# Reading a minibinder's interface with a DUF222 protein

The target is a DUF222 domain-containing protein from the bacterial family Geodermatophilaceae. Its binding site is mostly a surface of β-strands, with small hydrophobic side chains and a phenylalanine flanked by charged residues and a short loop.

Target sequence: MQRRAAPVSPSTEEQVMTAPEDVQHVEVTEGGRLLASADVVGDEHAAVAALHVEAGQLPAGTRTRLVDAVLDAPTVAGAERLTTAGPAGDAEVADRLRERLDDVELRAAGSTTFTDGTVPH

The binder is an 88-residue miniprotein that meets this surface with two helices and a loop.

Starting binder sequence: SEEEERKIRRAFNKLRLVSAALFHVNGVEILEQKIERIGEDTYRVKATVRKLSTGVIVTYQIDKKVKDLSLILIVKFVEDLYAIISAN

In silico complex, binder last:
Amino acid sequence: MQRRAAPVSPSTEEQVMTAPEDVQHVEVTEGGRLLASADVVGDEHAAVAALHVEAGQLPAGTRTRLVDAVLDAPTVAGAERLTTAGPAGDAEVADRLRERLDDVELRAAGSTTFTDGTVPH
Amino acid sequence: SEEEERKIRRAFNKLRLVSAALFHVNGVEILEQKIERIGEDTYRVKATVRKLSTGVIVTYQIDKKVKDLSLILIVKFVEDLYAIISAN
């Protein structure tokens, strides 16, 4: 039975968490270790995802799995546009976002990159 | 109204997430943030932040006459505040 959480497609372990005020939380884990996560909020017009990815070495495919989990979240899948905020200089995240979104634009502020794009249907 | 309260709550959640994603990773602490309706189709967005490296505190506020606070507007507010605090 779902406890108000929309289905989310986590990569390693399925964890669907509902935060107050309709914020979705997505995690990428391996053997109980948290590798990356995101918080998502939005509606059918626009969603925003804050990406939490540590700099440095992570198991192969972790960043790609995080982006995919964000795009598969019901809130994002139902939105026309997505804005992500994540670590500047993460080429793997940026590359996967460019693969999954249309009309992608990136801009940086400090150590954060904002990525805007159109969610394909 | 209840509809207006929902609009403000949703806008505030966007503000909170964008702010955290930019400020926390860049050594800026969020002390306060608020969205309130101050008139018909007029909203105030306000935040107070502290730069951890210098201890400088900045409060930034805008008043916007808009039907709804868009994600674009919220991101711009956060970026403008960051530009101010990062210079101090």

All structures and binding effects described here come from calculation, not experiment. Each trial modifies the best design so far, called the reference, and is compared with it.

## The second helix

Trial 1 makes the binder substitution Glu79→Thr, which underperforms badly in silico. Glu79 forms a salt bridge with target Arg107 and rests against target Phe114. Threonine still touches both, but offers the arginine only a neutral hydrogen bond. The binder shifts, and its Ala21 loses a backbone hydrogen bond to target Thr112. Glutamate's charge and reach both seem useful.

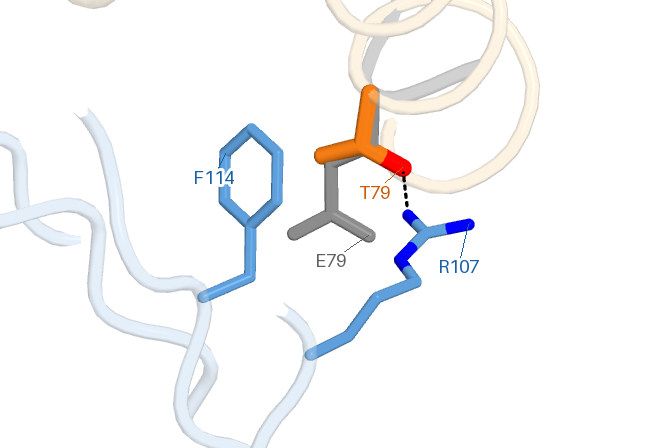
Glu79→Thr beside target Arg107 and Phe114, with the old side chain in gray, the new one in orange and target residues in blue. The close-ups each come from a single predicted structure, whose polar contacts are dashed; only those that persist from model to model count as bonds in the text.

In trial 2, Glu79→Tyr comes out far behind in the prediction. No reliable bound arrangement emerges, so the new contacts are unknown. A bulky, neutral ring cannot reproduce the salt bridge to target Arg107, which may be the problem.

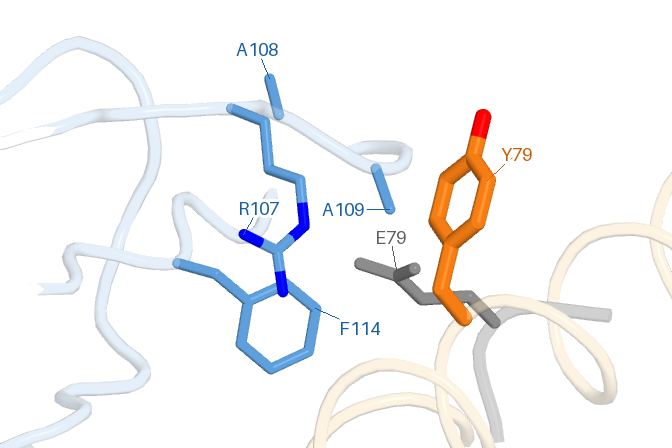
Glu79→Tyr, overlaid on the reference pose near target Arg107, Ala109 and Phe114.

Trial 3 combines Leu71→Tyr with Glu79→Gln, and the calculation strongly disfavors the pair. The binder's placement becomes uncertain. Tyrosine may crowd target Ala46 and Val48, where leucine sits, while glutamine removes the charge facing Arg107. Their effects cannot be separated.

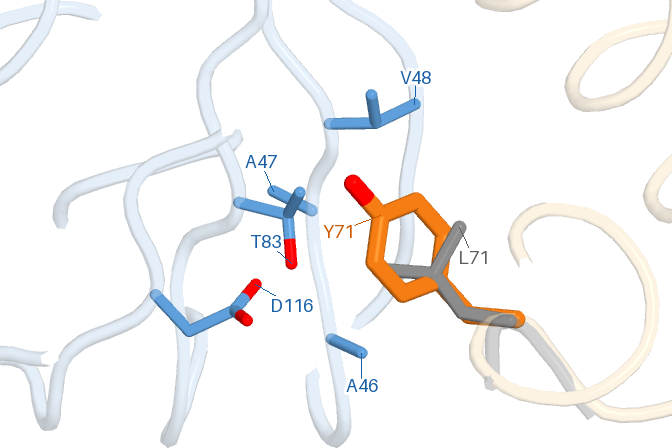
Leu71→Tyr, overlaid on the reference pose near target Ala46, Val48 and Thr83.

## The first helix and its adjoining loop

With Arg16→Trp, trial 4 falls far behind in the prediction. This first-helix arginine only grazes target Val23, yet the tryptophan variant has no dependable docked position. So slight a contact does not explain so large a loss.

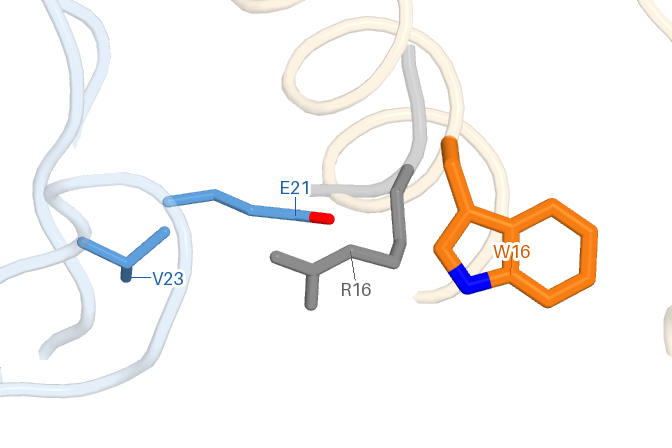
Arg16→Trp, overlaid on the reference pose near target Glu21 and Val23.

Trial 5, Arg9→Tyr, is heavily disfavored by the calculation. Arg9 lies against target Glu21, and the variant cannot be placed with confidence. A flexible, positive side chain plausibly suits this acidic edge better than an aromatic ring.

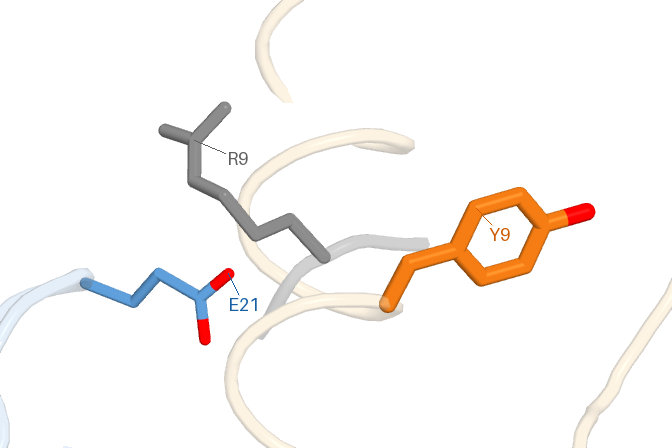
Arg9→Tyr, overlaid on the reference pose beside target Glu21.

The loop substitution Asn26→Glu underperforms by a wide margin in silico in trial 6. Asparagine nestles against target Gly110 and Ser111, hydrogen bonding to Ser111, its backbone and Thr112. Glutamate retains bonds to both residues but loses the backbone bond and the packing on Gly110 and Ser111, and the binder moves. The short, neutral amide appears to fit this target loop better.

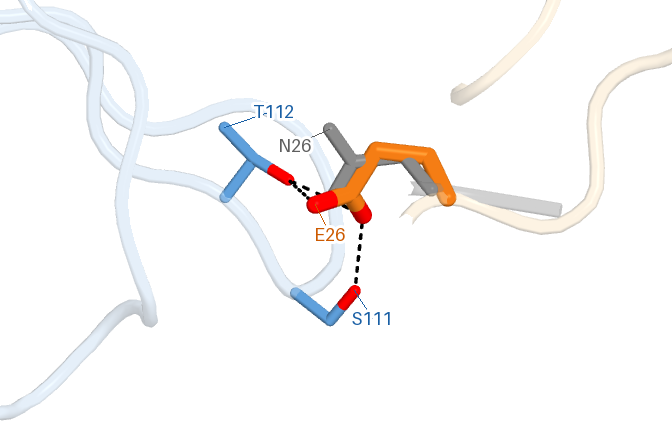
Asn26→Glu beside target Ser111 and Thr112, with the old binder overlaid on the new pose.

Trial 7 tests Val18→Ala in the first helix and comes out behind in the prediction. Valine presses against target Phe114, which alanine hardly reaches. New contacts elsewhere, including binder Val75 against that same ring, apparently do not make up for the lost hydrophobic packing.

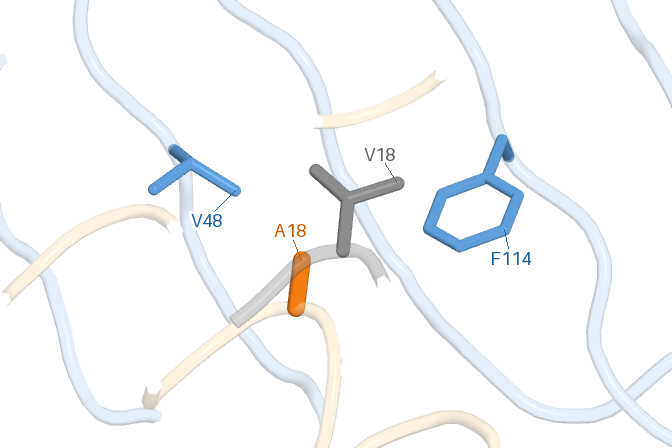
Val18→Ala near target Val48 and Phe114.

In trial 8, Val25→Pro greatly outperforms the reference in silico. Both residues only brush target Ser111 and Thr112, so their contacts do not explain the gain. The binder's loop may more readily adopt a suitable shape without valine. Pro25 is carried forward in the new reference.

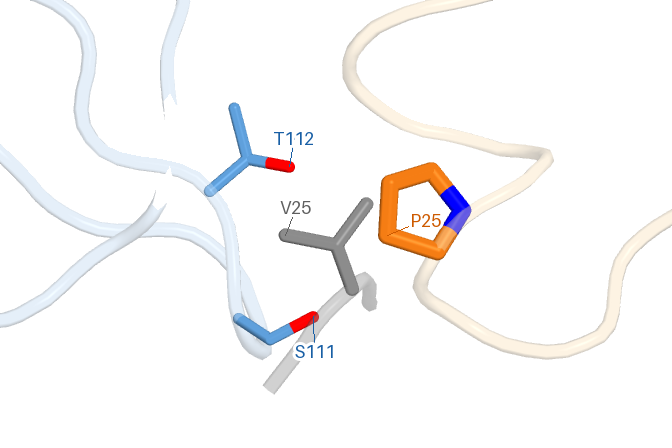
Val25→Pro beside target Ser111 and Thr112.

## Around the target's loop, and the binder's strands

Trial 9 introduces Leu22→Ile in the first helix, and the calculation strongly disfavors it. Both side chains contact target Ala109 and Phe114, but the binder shifts. Since the two are isomers, shape is a likelier cause than hydrophobicity.

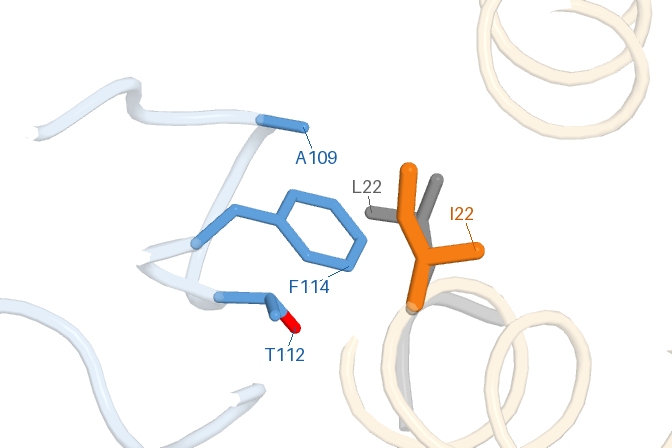
Leu22→Ile among target Ala109, Thr112 and Phe114.

Pairing Pro25→Asn with Arg37→Asn leaves trial 10 about level in the prediction. Asn25 adds a hydrogen bond from its backbone to target Ser111, while position 37, on the binder's first strand, has no lasting target contact in either form. This hints that the earlier gain owes more to removing valine than to proline's rigid ring. The reference keeps Pro25 and Arg37.

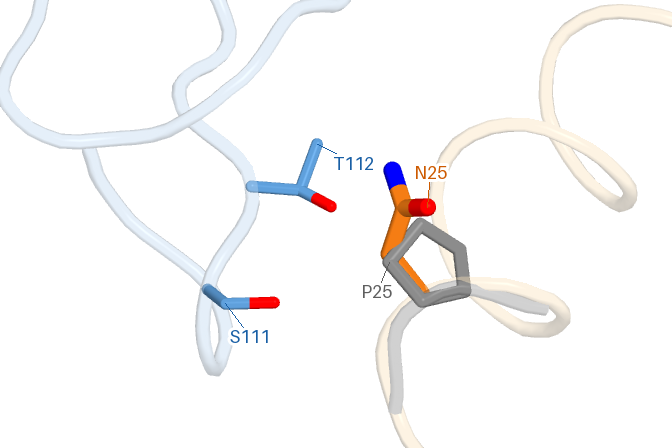
Pro25→Asn beside target Ser111 and Thr112.

Trial 11, Leu22→Tyr, underperforms severely in silico. Tyrosine keeps leucine's contacts with target Ala109 and Phe114 and adds a hydrogen bond to Arg107. However, the binder moves, separating its Leu71 from target Ala46 and its Tyr82 from target Ala109. Accommodating the larger ring seems to cost more than the extra bond returns.

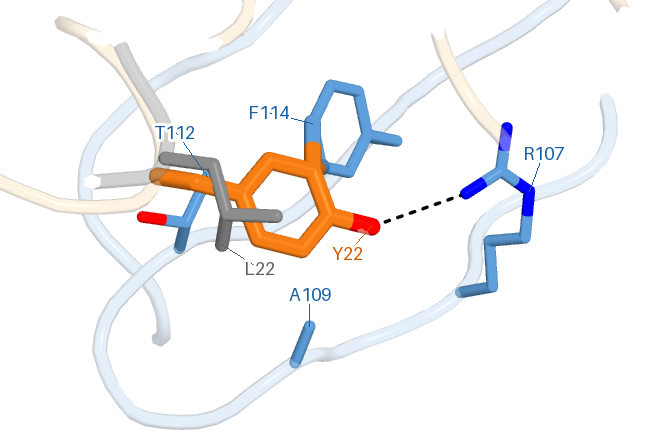
Leu22→Tyr among target Arg107, Ala109, Thr112 and Phe114.

Leu17→Ile and Asn26→Asp together put trial 12 far behind in the prediction. In a shifted pose, binder residue 17 keeps target Val41 but trades Asp39 for Val23 and Ala50. Asp26 preserves the hydrogen bonds to target Ser111 but no longer packs against it. Either the altered helix packing or the new loop charge could be responsible.

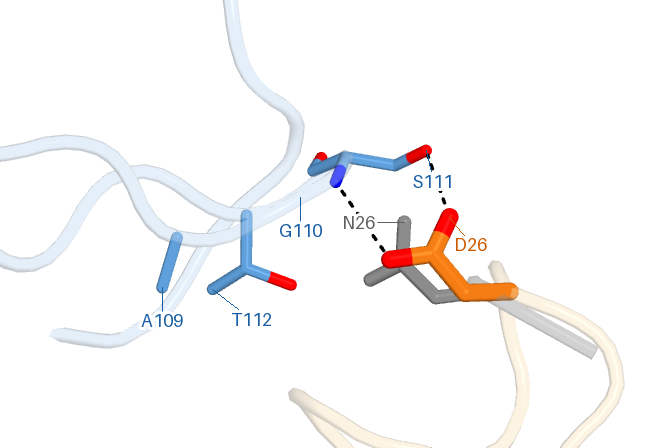
Asn26→Asp beside target Gly110, Ser111 and Thr112.

Trial 13 repeats Asn26→Glu, now alongside Pro25, and it is again strongly disfavored by the calculation. This time both hydrogen bonds to target Ser111 survive, though packing against it is lost and the binder shifts. Every acidic variant here fares poorly, perhaps because a carboxylate is costly to shield from water and, unlike an amide, cannot donate a hydrogen bond.

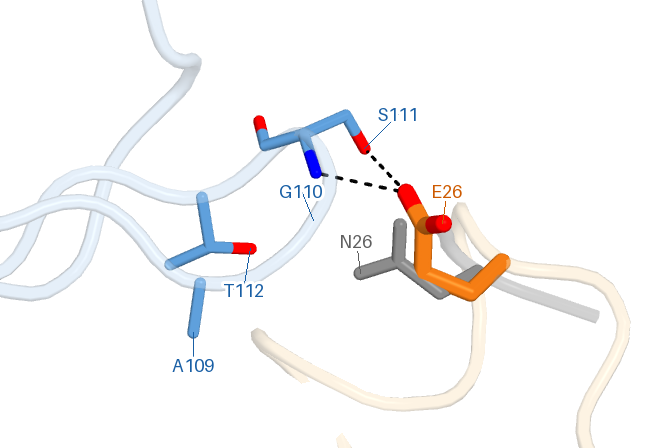
Asn26→Glu near target Ala109, Gly110, Ser111 and Thr112.

In trial 14, Arg37→Lys with Asp63→Asn makes little difference in silico. These positions lie on the binder's first and third strands, and neither steadily touches the target before or after. Neither substitution is kept.

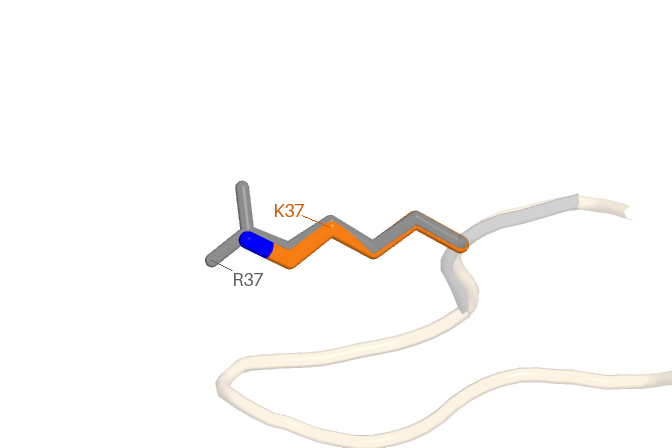
Arg37→Lys, with the old binder overlaid on the new pose and no target residue close enough to show.

Trial 15 tests Leu22→Val, which roughly ties with the reference in the prediction. Valine keeps target Phe114 and exchanges Ala109 for Thr112. Meanwhile, binder Val75 and Glu79 gain contact with Phe114, and binder Tyr82 with target Gly110, possibly compensating for the smaller side chain. Valine branches next to the backbone just as isoleucine does, so branching alone cannot explain trial 9. Leu22 stays.

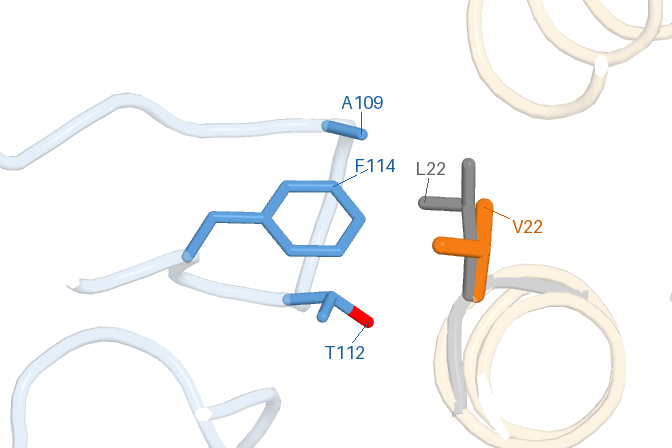
Leu22→Val among target Ala109, Thr112 and Phe114.

The calculation is essentially indifferent to Glu36→Asn in trial 16. This first-strand position makes no persistent target contact with either side chain, consistent with its charge mattering little. The reference is unchanged.

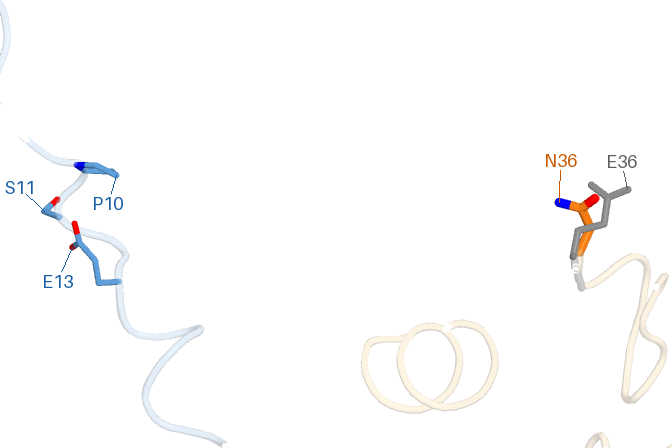
Glu36→Asn with target Pro10, Ser11 and Glu13.

## The first helix over the target's valines

Trial 17 combines Asn13→Ala with Arg37→Lys and comes out ahead in the prediction. Asn13 touches target Val23 and Val41, whereas alanine touches only Val41, in a shifted pose. Position 37 still has no steady contact. Alanine favors helices and may suit this nonpolar surface better than an amide, but neither substitution is tested alone, so the gain belongs to the pair. Both enter the reference.

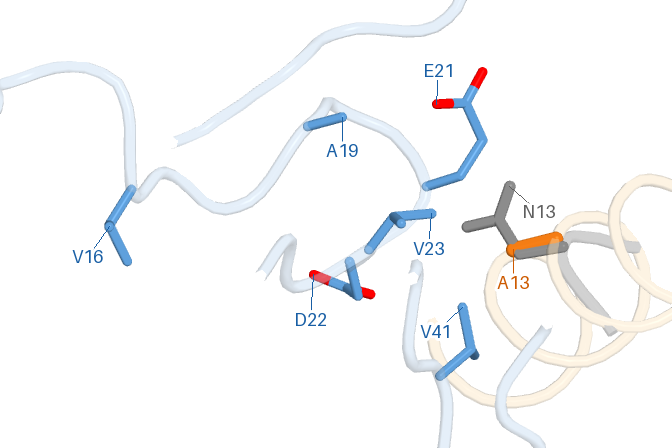
Asn13→Ala near target Glu21, Asp22, Val23 and Val41.

In trial 18, Lys14→Val is favored by the calculation. Valine gives up lysine's salt bridge to target Asp43 while keeping the packing against Val41 and Val48. Binder Arg10 gains contact with target Val41, and binder Leu71 moves there from Ala46 and Val48. Binder Asn26 also picks up a hydrogen bond to target Thr112. A compact hydrophobic residue may match the two valines well enough to outweigh the lost charge pair. Val14 is kept.

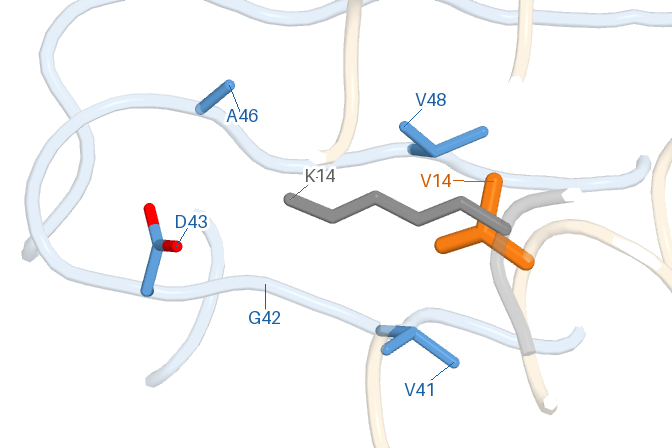
Lys14→Val near target Val41, Asp43, Ala46 and Val48.

## What this target wants from a binder

The best design overall comes from trial 18 and carries Asn13→Ala, Lys14→Val, Val25→Pro and Arg37→Lys. It far outperforms the start in silico, and its interface is confidently predicted.

Final binder sequence: SEEEERKIRRAFAVLRLVSAALFHPNGVEILEQKIEKIGEDTYRVKATVRKLSTGVIVTYQIDKKVKDLSLILIVKFVEDLYAIISAN

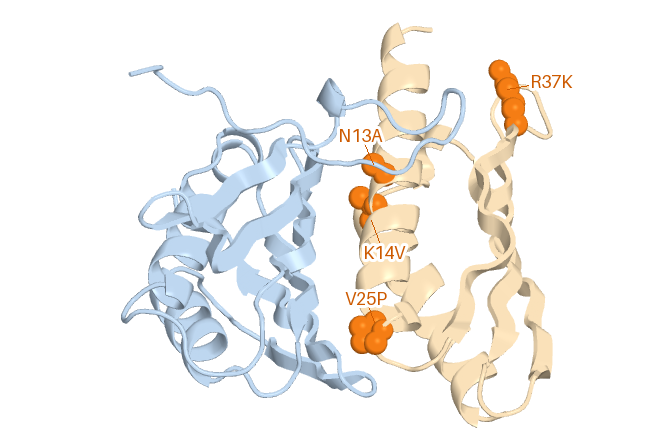
The whole final complex, with the target in pale blue, the binder in pale orange and side chains that differ from the start as orange spheres.

The predictions favor a center of small to medium hydrophobic side chains. Binder Ala13, Val14 and Leu71 gather around target Val41, while binder Val18, Leu22 and Val75 meet target Phe114. Fit matters: position 18 prefers valine to alanine, and position 22 accepts leucine or valine but not isoleucine or tyrosine.

Around that center, the predictions favor specific polar partners. Binder Glu79 pairs with target Arg107, binder Arg9 and Arg10 pair with target Asp22, and the neutral amide of binder Asn26 bonds to target Ser111 and Thr112. Next door at binder position 25, proline, and possibly asparagine, is preferred to valine.

The calculations argue against acidic residues at binder position 26, losing the charge at 79, and the aromatic replacements tried for Arg9 and Arg16. They also favor judging each polar contact in context, since one variant adds a hydrogen bond and falls behind, while another gives up a salt bridge and comes out ahead.